# A nanobody against a Campylobacter DUF1287 protein

A glycine, the residue with no side chain, lay between an isoleucine and a valine on a strand of the target, a DUF1287 domain-containing protein from Campylobacter. A nanobody was modelled against this site. Every structure and binding effect described here came from computation, and none was measured.

Target sequence: MKKAYKNIDNRLVFNIATYVQCTEFDVSDDTFLPGDIVTWMLPRNLPHIGVISDKFEGQTPLVIHNIGSGVQEENILYNYKITGHFRLK

Starting nanobody: QVQLQESGGGLVQAGGSLRLSCAASAAGEIIILMGWYRQAPGKERAAAAAANLLGDTFAADSVKGRFTISRDNAKNTVYLQMNSLKPEDTAVYYCAARLLSNIFAVYWGQGTQVTVSS

Modelled complex:
């Protein structure tokens, strides 16, 4: 169900915040910097979100996220389909 | 989703110091940025200092060298050490947070008054 009132207000604020605060990258971009926001699709069409850490396992940055058992810092960046990639600024 | 509680404001003479604290109640949330904005009388709310969850800090030019922000992720708390205070630092100081679960919104505390007398 679409909330026309909320969508109008949220869309304007969202566009301003995105222009000033957030850059969106192509999901095929394989350059991830610490602090980047990444979204995934987990099994059973469950969306997920995490933050790229400044720590690594090998060449792969760890991800700071929460999957219901608490906040974790794990090597899961490439474990699921990446659906979004953003950098705040 | 998150509630922010500021403390530590008050009246201080110019040249003095204050330490502000902001505790976030944010069970199950990842707070990607916490910091302080301030609003002086007749002016717009402006960023003063912020810390991300990785330990990087940011400060406005007007407070660099005088204000130091620190963040304790275990307590979801950010601290603002304000030194060498000037009358122009007089403002309401607002704690602010950005959550991973809603990255396009800013959550605000109620504000705490800092008054610097000459």
């Amino acid at each position: 169900m679409k909330k026309a009132y909320k969508n109008i207000d949220n869309r304007l604020v969202f566009n301003i915040a995105t222009y000033v605060q957030c850059t969106e990258f192509d999901v095929s971009d394989d350059t991830f910097l610490p602090g980047d926001i990444v979204t995934w699709m987990l099994p059973r069409n469950l969306p997920h979100i995490g933050v790229i850490s400044d720590k690594f396992e090998g060449q792969t940055p760890l991800v700071i996220h929460n999957i219901g058992s608490g906040v974790q810092e794990e090597n899961i960046l490439y474990n699921y389909k990446i659906t979004g990639h953003f950098r705040l600024k | 989703q998150v509630q922010l509680q500021e403390s530590g404001g008050g009246l201080v003479q110019a040249g003095g110091s204050l330490r502000l604290s902001c505790a976030a109640s944010a069970a199950g949330e990842i707070i990607i940025l916490m910091g302080w904005y301030r609003q002086a009388p007749g002016k717009e709310r402006a960023a003063a200092a912020a810390a991300n969850l990785l330990g990087d800090t940011f400060a406005a030019d007007s407070v660099k060298g005088r204000f130091t922000i620190s963040r304790d992720n275990a307590k979801n708390t950010v601290y603002l050490q304000m030194n060498s205070l000037k009358p122009e630092d007089t403002a309401v100081y607002y704690c602010a947070a950005r959550l991973l679960s809603n990255i396009f919104a800013v959550y605000w505390g109620q504000g705490t008054q800092v008054t610097v007398s000459s």

Numbering ran sequentially along each chain, without an antibody numbering scheme. At the start, the binder's L100, in CDR3, covered that glycine, G50, along with target I37, I49 and V51. In CDR1, G28 made a backbone hydrogen bond to target N66, I30 lay against I64, H65 and V71, and I32 met L88. In CDR2, L53 touched target I64, and L54 touched P34 and S53. Each mutant was built from the working design, the best so far, and compared with it.

1. The CDR3 replacements L100I and I103E ranked far worse. Binder L100 had covered target I37 and I49 through V51, while I103 had only grazed I37 and I49. The mutant could not be placed reliably, so its contacts were unknown. Branching nearer the backbone at 100, or a charge beside hydrophobic residues at 103, could have been responsible.

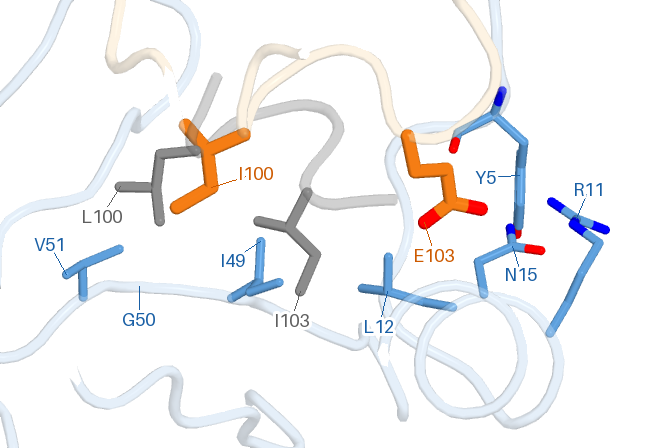
L100I and I103E with target residues including I49, G50 and V51, with old side chains gray, new ones orange and the target's residues blue. Throughout, dashed lines are the polar contacts of just the one model drawn; the text goes by what most predictions agree on, which may be fewer bonds.

2. With L54G, L100I and F104L, computed binding went down, and no dependable pose emerged. Glycine removed the CDR2 side chain that had rested on target P34 and S53, whereas F104 had held no steady contact. L100I was shared with the previous mutant, which cast suspicion on it without isolating it.

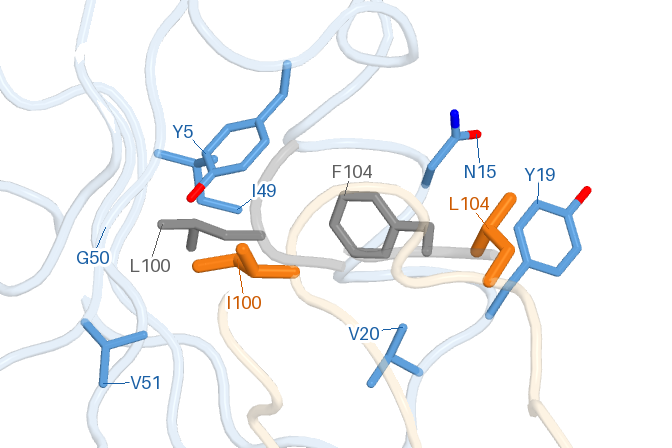
L100I and F104L with target Y19, V20, I49, G50 and V51.

3. L100F with F104L was predicted to destabilize the complex greatly. The binder's position was again uncertain. Phenylalanine is hydrophobic like leucine, but its rigid ring may have been too large for the spot over target G50. The starting nanobody remained the working design.

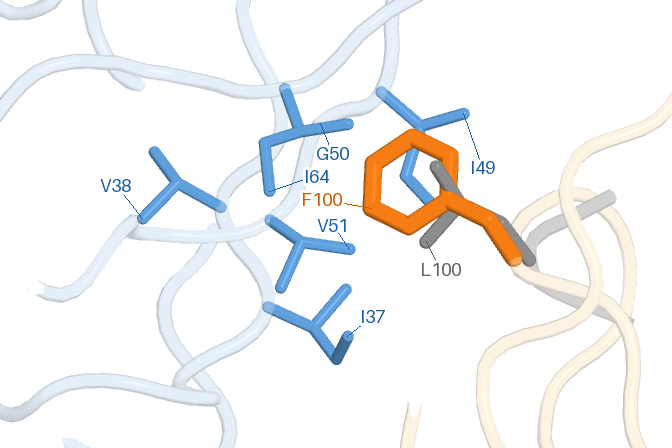
L100F laid onto the earlier design's pose, with target I37, I49, G50 and V51.

4. G28S in CDR1 and F58E in CDR2 ranked better, and both were carried forward. Serine kept the backbone hydrogen bond to target N66, and position 58 had no steady contact before or after. Elsewhere, binder F104 gained contact with target Y19. The contacts at the replaced positions did not explain the improvement.

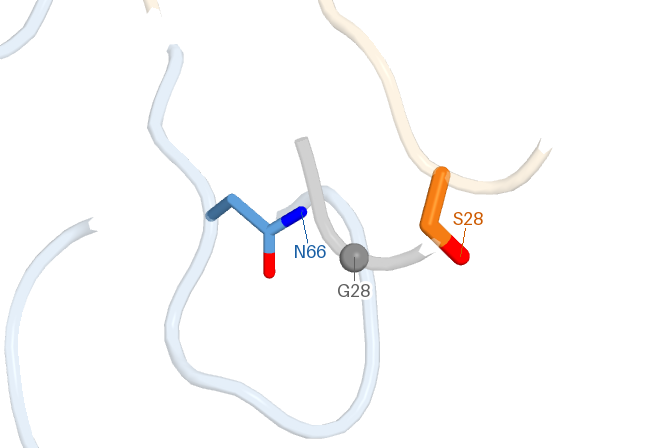
G28S with target N66.

5. Computed binding went up with I103F and F104M, and this mutant became the working design. Binder I103 had by then been lying against target I16 and V20. In a shifted pose, F103 reached I37, I49, F86 and L88, a hydrophobic cluster that plausibly suited a broad ring. M104 met C22, giving up the contacts F104 had made with N15, I16, Y19 and V20. Binder L100 gained contact with I37, while I32 lost L88 and L54 lost S53. Neither replacement could be credited alone.

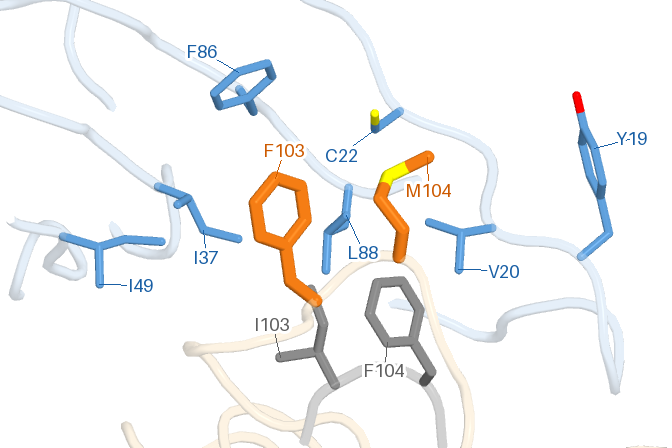
I103F and F104M with target Y19, V20, C22, I37, I49, F86 and L88.

6. I30T in CDR1 and D56E in CDR2 were predicted to destabilize the complex. I30 had lain against target I64, H65 and V71, but the smaller, more polar threonine only brushed V71. D56 had formed a salt bridge with target R11, which the longer glutamate did not keep despite its equal charge. The pose shifted, and binder S28 lost its bond to N66. Binder I32 and R98 gained contact with L88, and M104 a backbone bond with V20, but these apparently did not compensate.

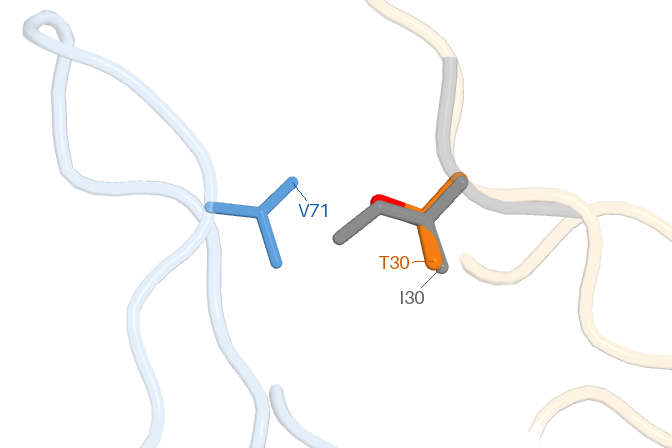
I30T with target V71, the old binder laid onto the new pose.

7. The mutant carrying E58R, A105L and Y107F ranked better, and all three passed into the working design. In CDR3, neither A105 nor Y107 had touched the target steadily. Now L105 rested on target Y19 and F107 on A17, so added hydrophobic contact along that strand was a plausible reason. E58 had skimmed V13 and F14, and R58 had no lasting partner. As the pose shifted, binder I32 picked up I37 and L88, and I30 exchanged I64 for N66.

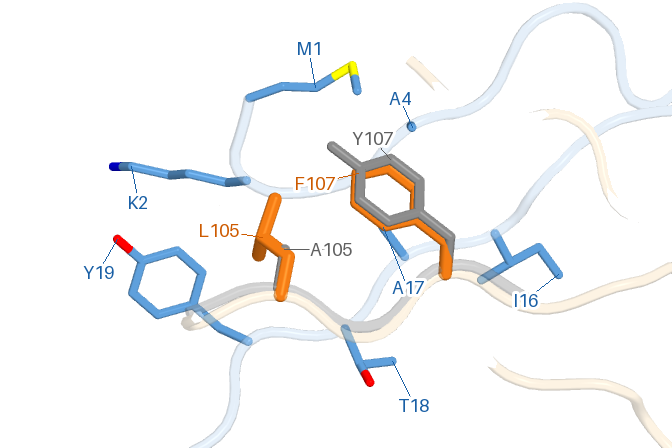
A105L and Y107F with target I16, A17, T18 and Y19, the old binder laid onto the new pose.

8. I30T and F103L sent computed binding sharply down, leaving no trustworthy pose. Binder I30 had been touching target H65, N66 and V71, and F103 had spanned C22, I37, I49, F86 and L88. Both new side chains were smaller, so two separate patches may have been underfilled at once.

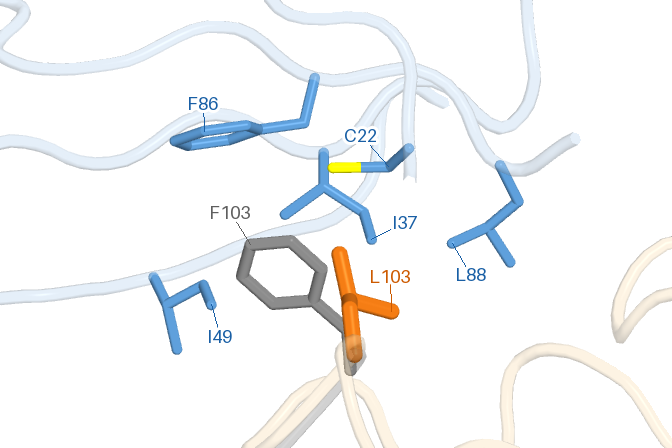
F103L laid onto the earlier design's pose, with target C22, I37, I49, F86 and L88.

9. I30R together with R98S ranked far worse. Arginine put a long, charged side chain where isoleucine had met target H65, N66 and V71. Serine shortened the CDR3 residue that had leaned on target L88. Either might have mattered, but the pose was too uncertain to tell.

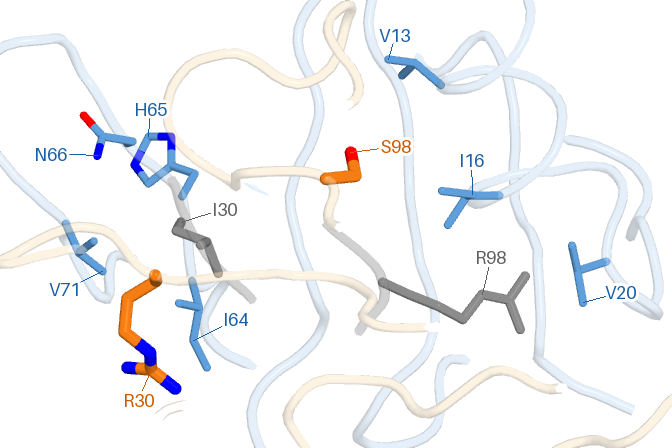
I30R and R98S with target V20, I64, H65, N66 and V71.

10. A large destabilization was predicted for I32V, L33T and F103G, and the binder found no convincing position. In CDR1, I32 had touched target I37 and L88, and L33 had just reached L88. Glycine at 103 removed the ring that served the same cluster, so the mutant probably offered too little hydrophobic surface there.

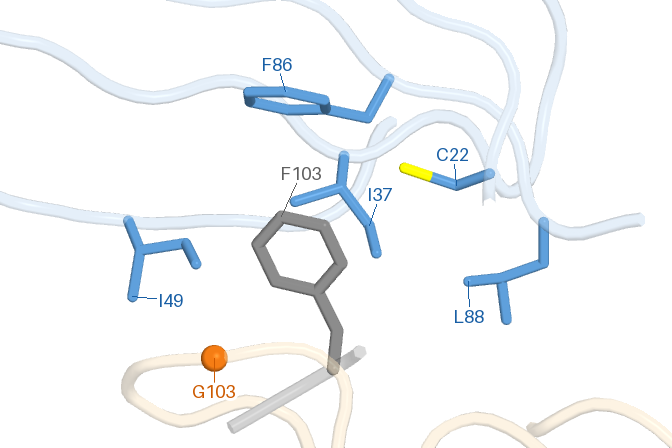
F103G laid onto the earlier design's pose, with target C22, I37, I49, F86 and L88.

11. With L54Y and F103H, computed binding fell steeply. The nanobody adopted a different pose, in which Y54 touched target P34, G35 and D54, whereas L54 had touched P34 and S53. H103 was away from the cluster around F86 and only grazed I8, D9 and L12. Histidine is aromatic but polar, which suggested that a ring alone was not enough, although the tyrosine could also have driven the move.

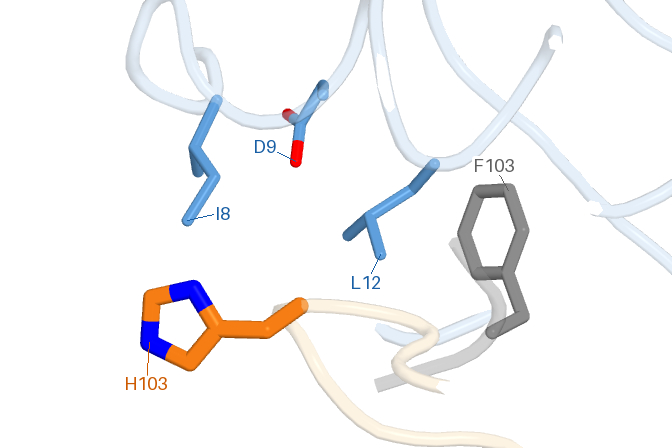
F103H with target I8, D9 and L12, the old binder laid onto the new pose.

12. L100F and L105G ranked far worse, with no reliable placement. The ring again replaced the leucine over target I37 and I49 through V51. Glycine removed the side chain that had rested on Y19, and may also have made CDR3 more flexible.

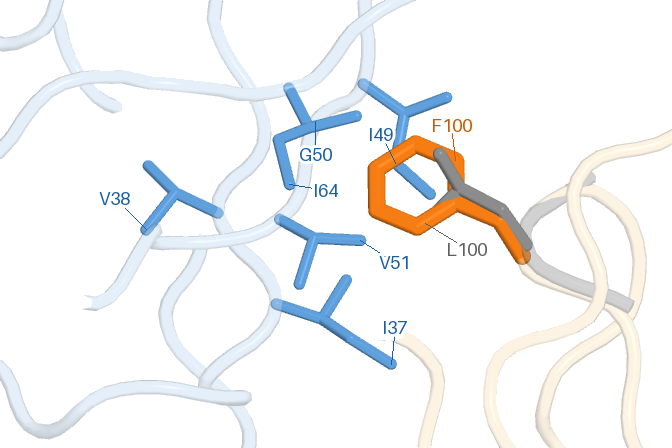
L100F laid onto the earlier design's pose, with target I37, I49, G50 and V51.

13. R98W and F107W were predicted to destabilize the complex. Binder W98 kept arginine's contact with target L88 and added V20, while W107 kept A17 and added N15. The contacts did not explain the decline, and showed that touching more of the target need not improve a design.

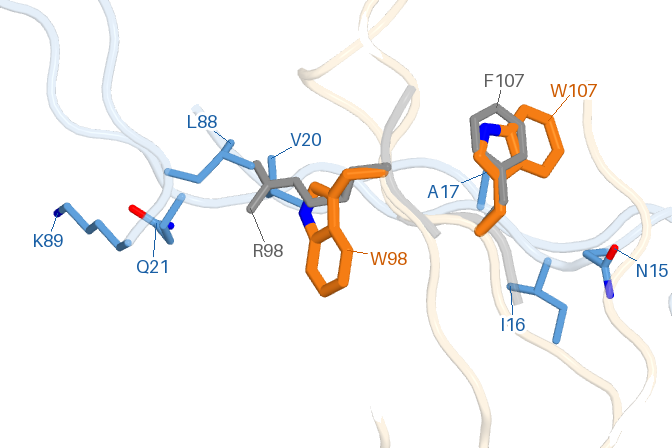
R98W and F107W with target N15, A17, V20 and L88.

14. Computed binding dropped a long way with S28P and L105V. Proline preserved the backbone bond to target N66, but the shorter valine lost Y19. In the shifted pose, the backbone hydrogen bonds from binder M104 to target V20 and from V106 to T18 disappeared, as did the contact of R98 with L88. Binder I30 gained I64, F103 gained I16, and R58 bonded to the backbone of K89. Losing the backbone pairing along CDR3 plausibly outweighed those gains.

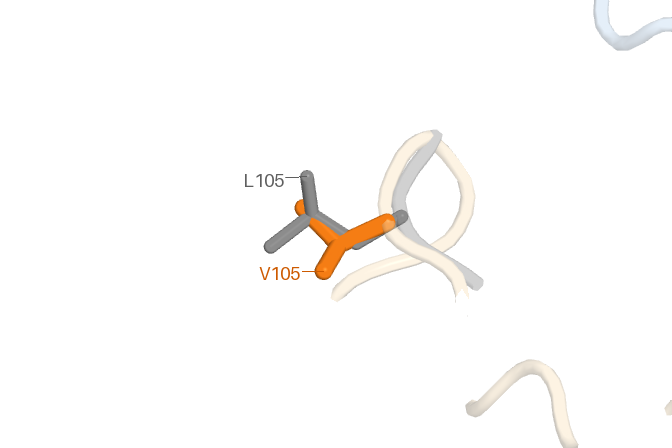
L105V, the old binder laid onto the new pose, with no target residue near enough to be drawn.

15. I30Y with L100I ranked far worse, and its pose could not be settled. Tyrosine brought a bulky ring to the place where I30 had met target H65, N66 and V71. Isoleucine kept leucine's size over G50 but changed its shape. Both could have been poor fits.

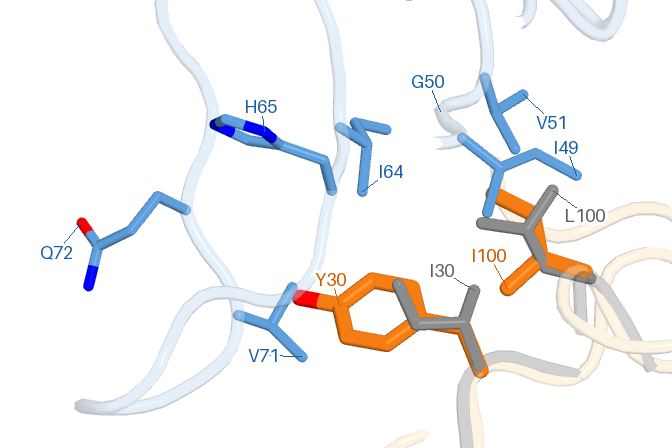
I30Y and L100I laid onto the earlier design's pose, with target I49, G50, V51, H65 and V71.

16. I30E and R58F were predicted to destabilize the complex severely, and gave no credible pose. Binder R58 had lacked a steady partner, so the likelier cause was the loss of isoleucine's fit against target H65, N66 and V71, though an indirect effect of F58 remained possible.

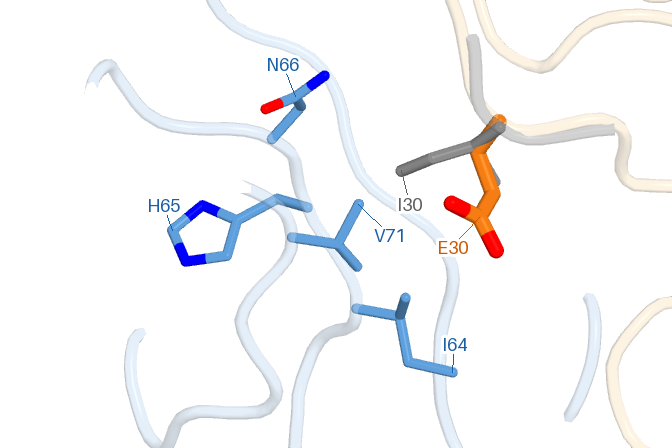
I30E laid onto the earlier design's pose, with target I64, H65, N66 and V71.

17. For L100F with N102S, computed binding went far down and the pose was unresolved. N102, in CDR3, had made no steady contact. L100F had now fared badly beside three different companion replacements, strengthening the inference that the surface around target G50 suited leucine better than a ring.

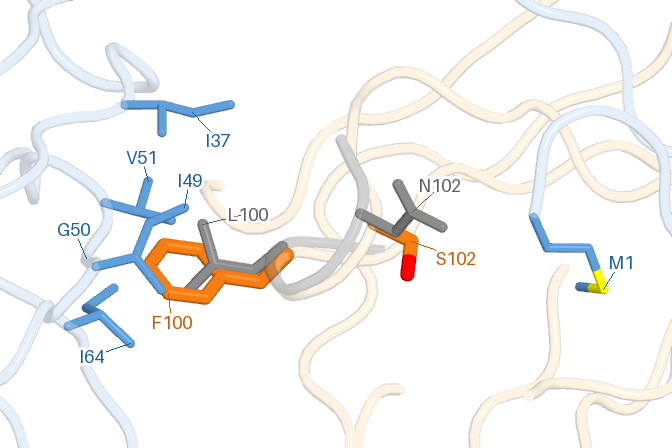
L100F and N102S laid onto the earlier design's pose, with target I37, I49, G50 and V51.

18. I30E, M104F and L105G ranked worse. In a different pose, E30 hydrogen bonded to target N66 and touched V71, but no longer met H65. M104 had touched Y19 and C22 and paired its backbone with V20, whereas F104 lay against I8 and P47. G105 lost Y19. The new polar bond apparently did not make up for CDR3 leaving its position.

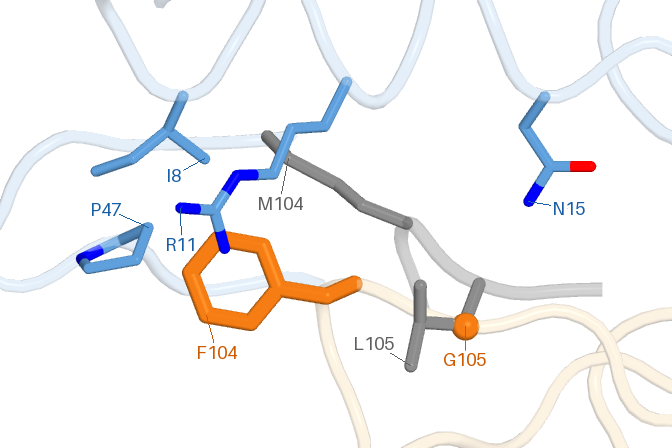
M104F and L105G with target I8, R11, N15 and P47, the old binder laid onto the new pose.

19. I30L and L54N were predicted to destabilize the complex strongly, and the pose changed. Binder L30 retained target V71 but lost H65 and N66. The polar N54 touched P34 and G35, in place of P34 and S53. Isoleucine's particular shape may have mattered at 30, or leucine's hydrophobicity at 54, but the two effects could not be separated.

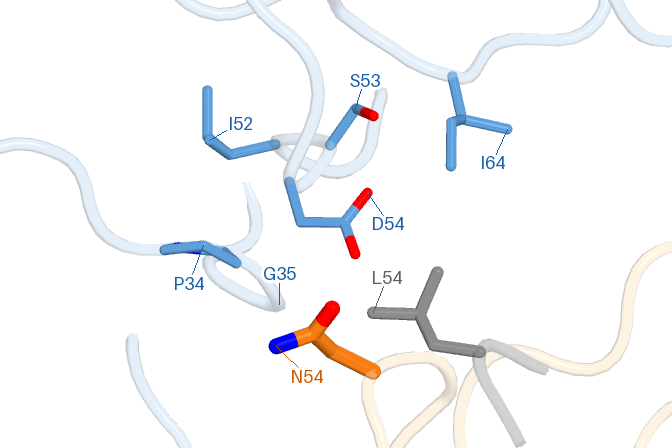
L54N with target P34, G35, S53 and D54.

The best design overall was mutant 7, which carried G28S, F58R, I103F, F104M, A105L and Y107F relative to the start. It ranked far better than the starting nanobody, and its interface was predicted with confidence.

Final nanobody: QVQLQESGGGLVQAGGSLRLSCAASAASEIIILMGWYRQAPGKERAAAAAANLLGDTRAADSVKGRFTISRDNAKNTVYLQMNSLKPEDTAVYYCAARLLSNFMLVFWGQGTQVTVSS

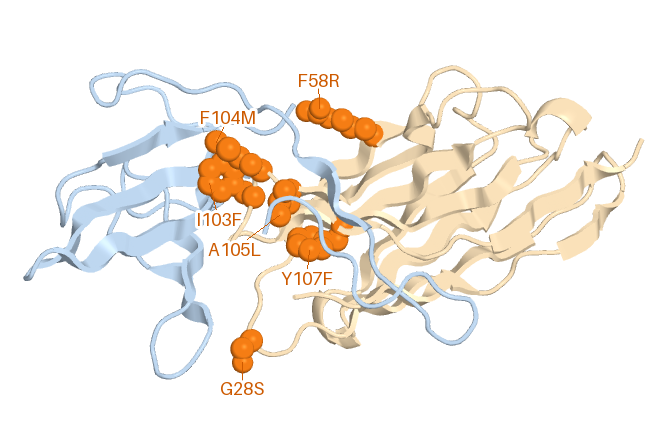
The whole final complex, with the target pale blue, the binder pale orange and the side chains that differ from the start as orange spheres.

The predictions favored a binder that covered the target's hydrophobic strands with closely fitted side chains. At the centre, they favored leucine at 100 over target I37, I49, G50 and V51, and phenylalanine at 103 against C22, I37, I49, F86 and L88, supported by I32 and R98 at L88. Alongside, they favored isoleucine at 30 against H65, N66 and V71, a backbone bond from position 28 to N66, L53 against I64, and leucine at 54 against P34 and S53.

They also favored backbone pairing with the target's stretch from I16 to V20. Binder M104, V106 and framework W108 bonded to V20, T18 and I16 respectively, and framework V2 bonded to nearby N15. The hydrophobic side chains of M104, L105 and F107 covered C22, Y19 and A17 between them.

Since replacements always came in groups, the cautions were inferences. The predictions argued against isoleucine or phenylalanine at 100, smaller or polar residues at 103, shortening L105, tryptophans at 98 and 107 together, and every substitute tried at 30 and 54. At 30 and 100, even swaps between leucine and isoleucine appeared only in poorer mutants, suggesting that this target asked for the right shape as well as hydrophobicity.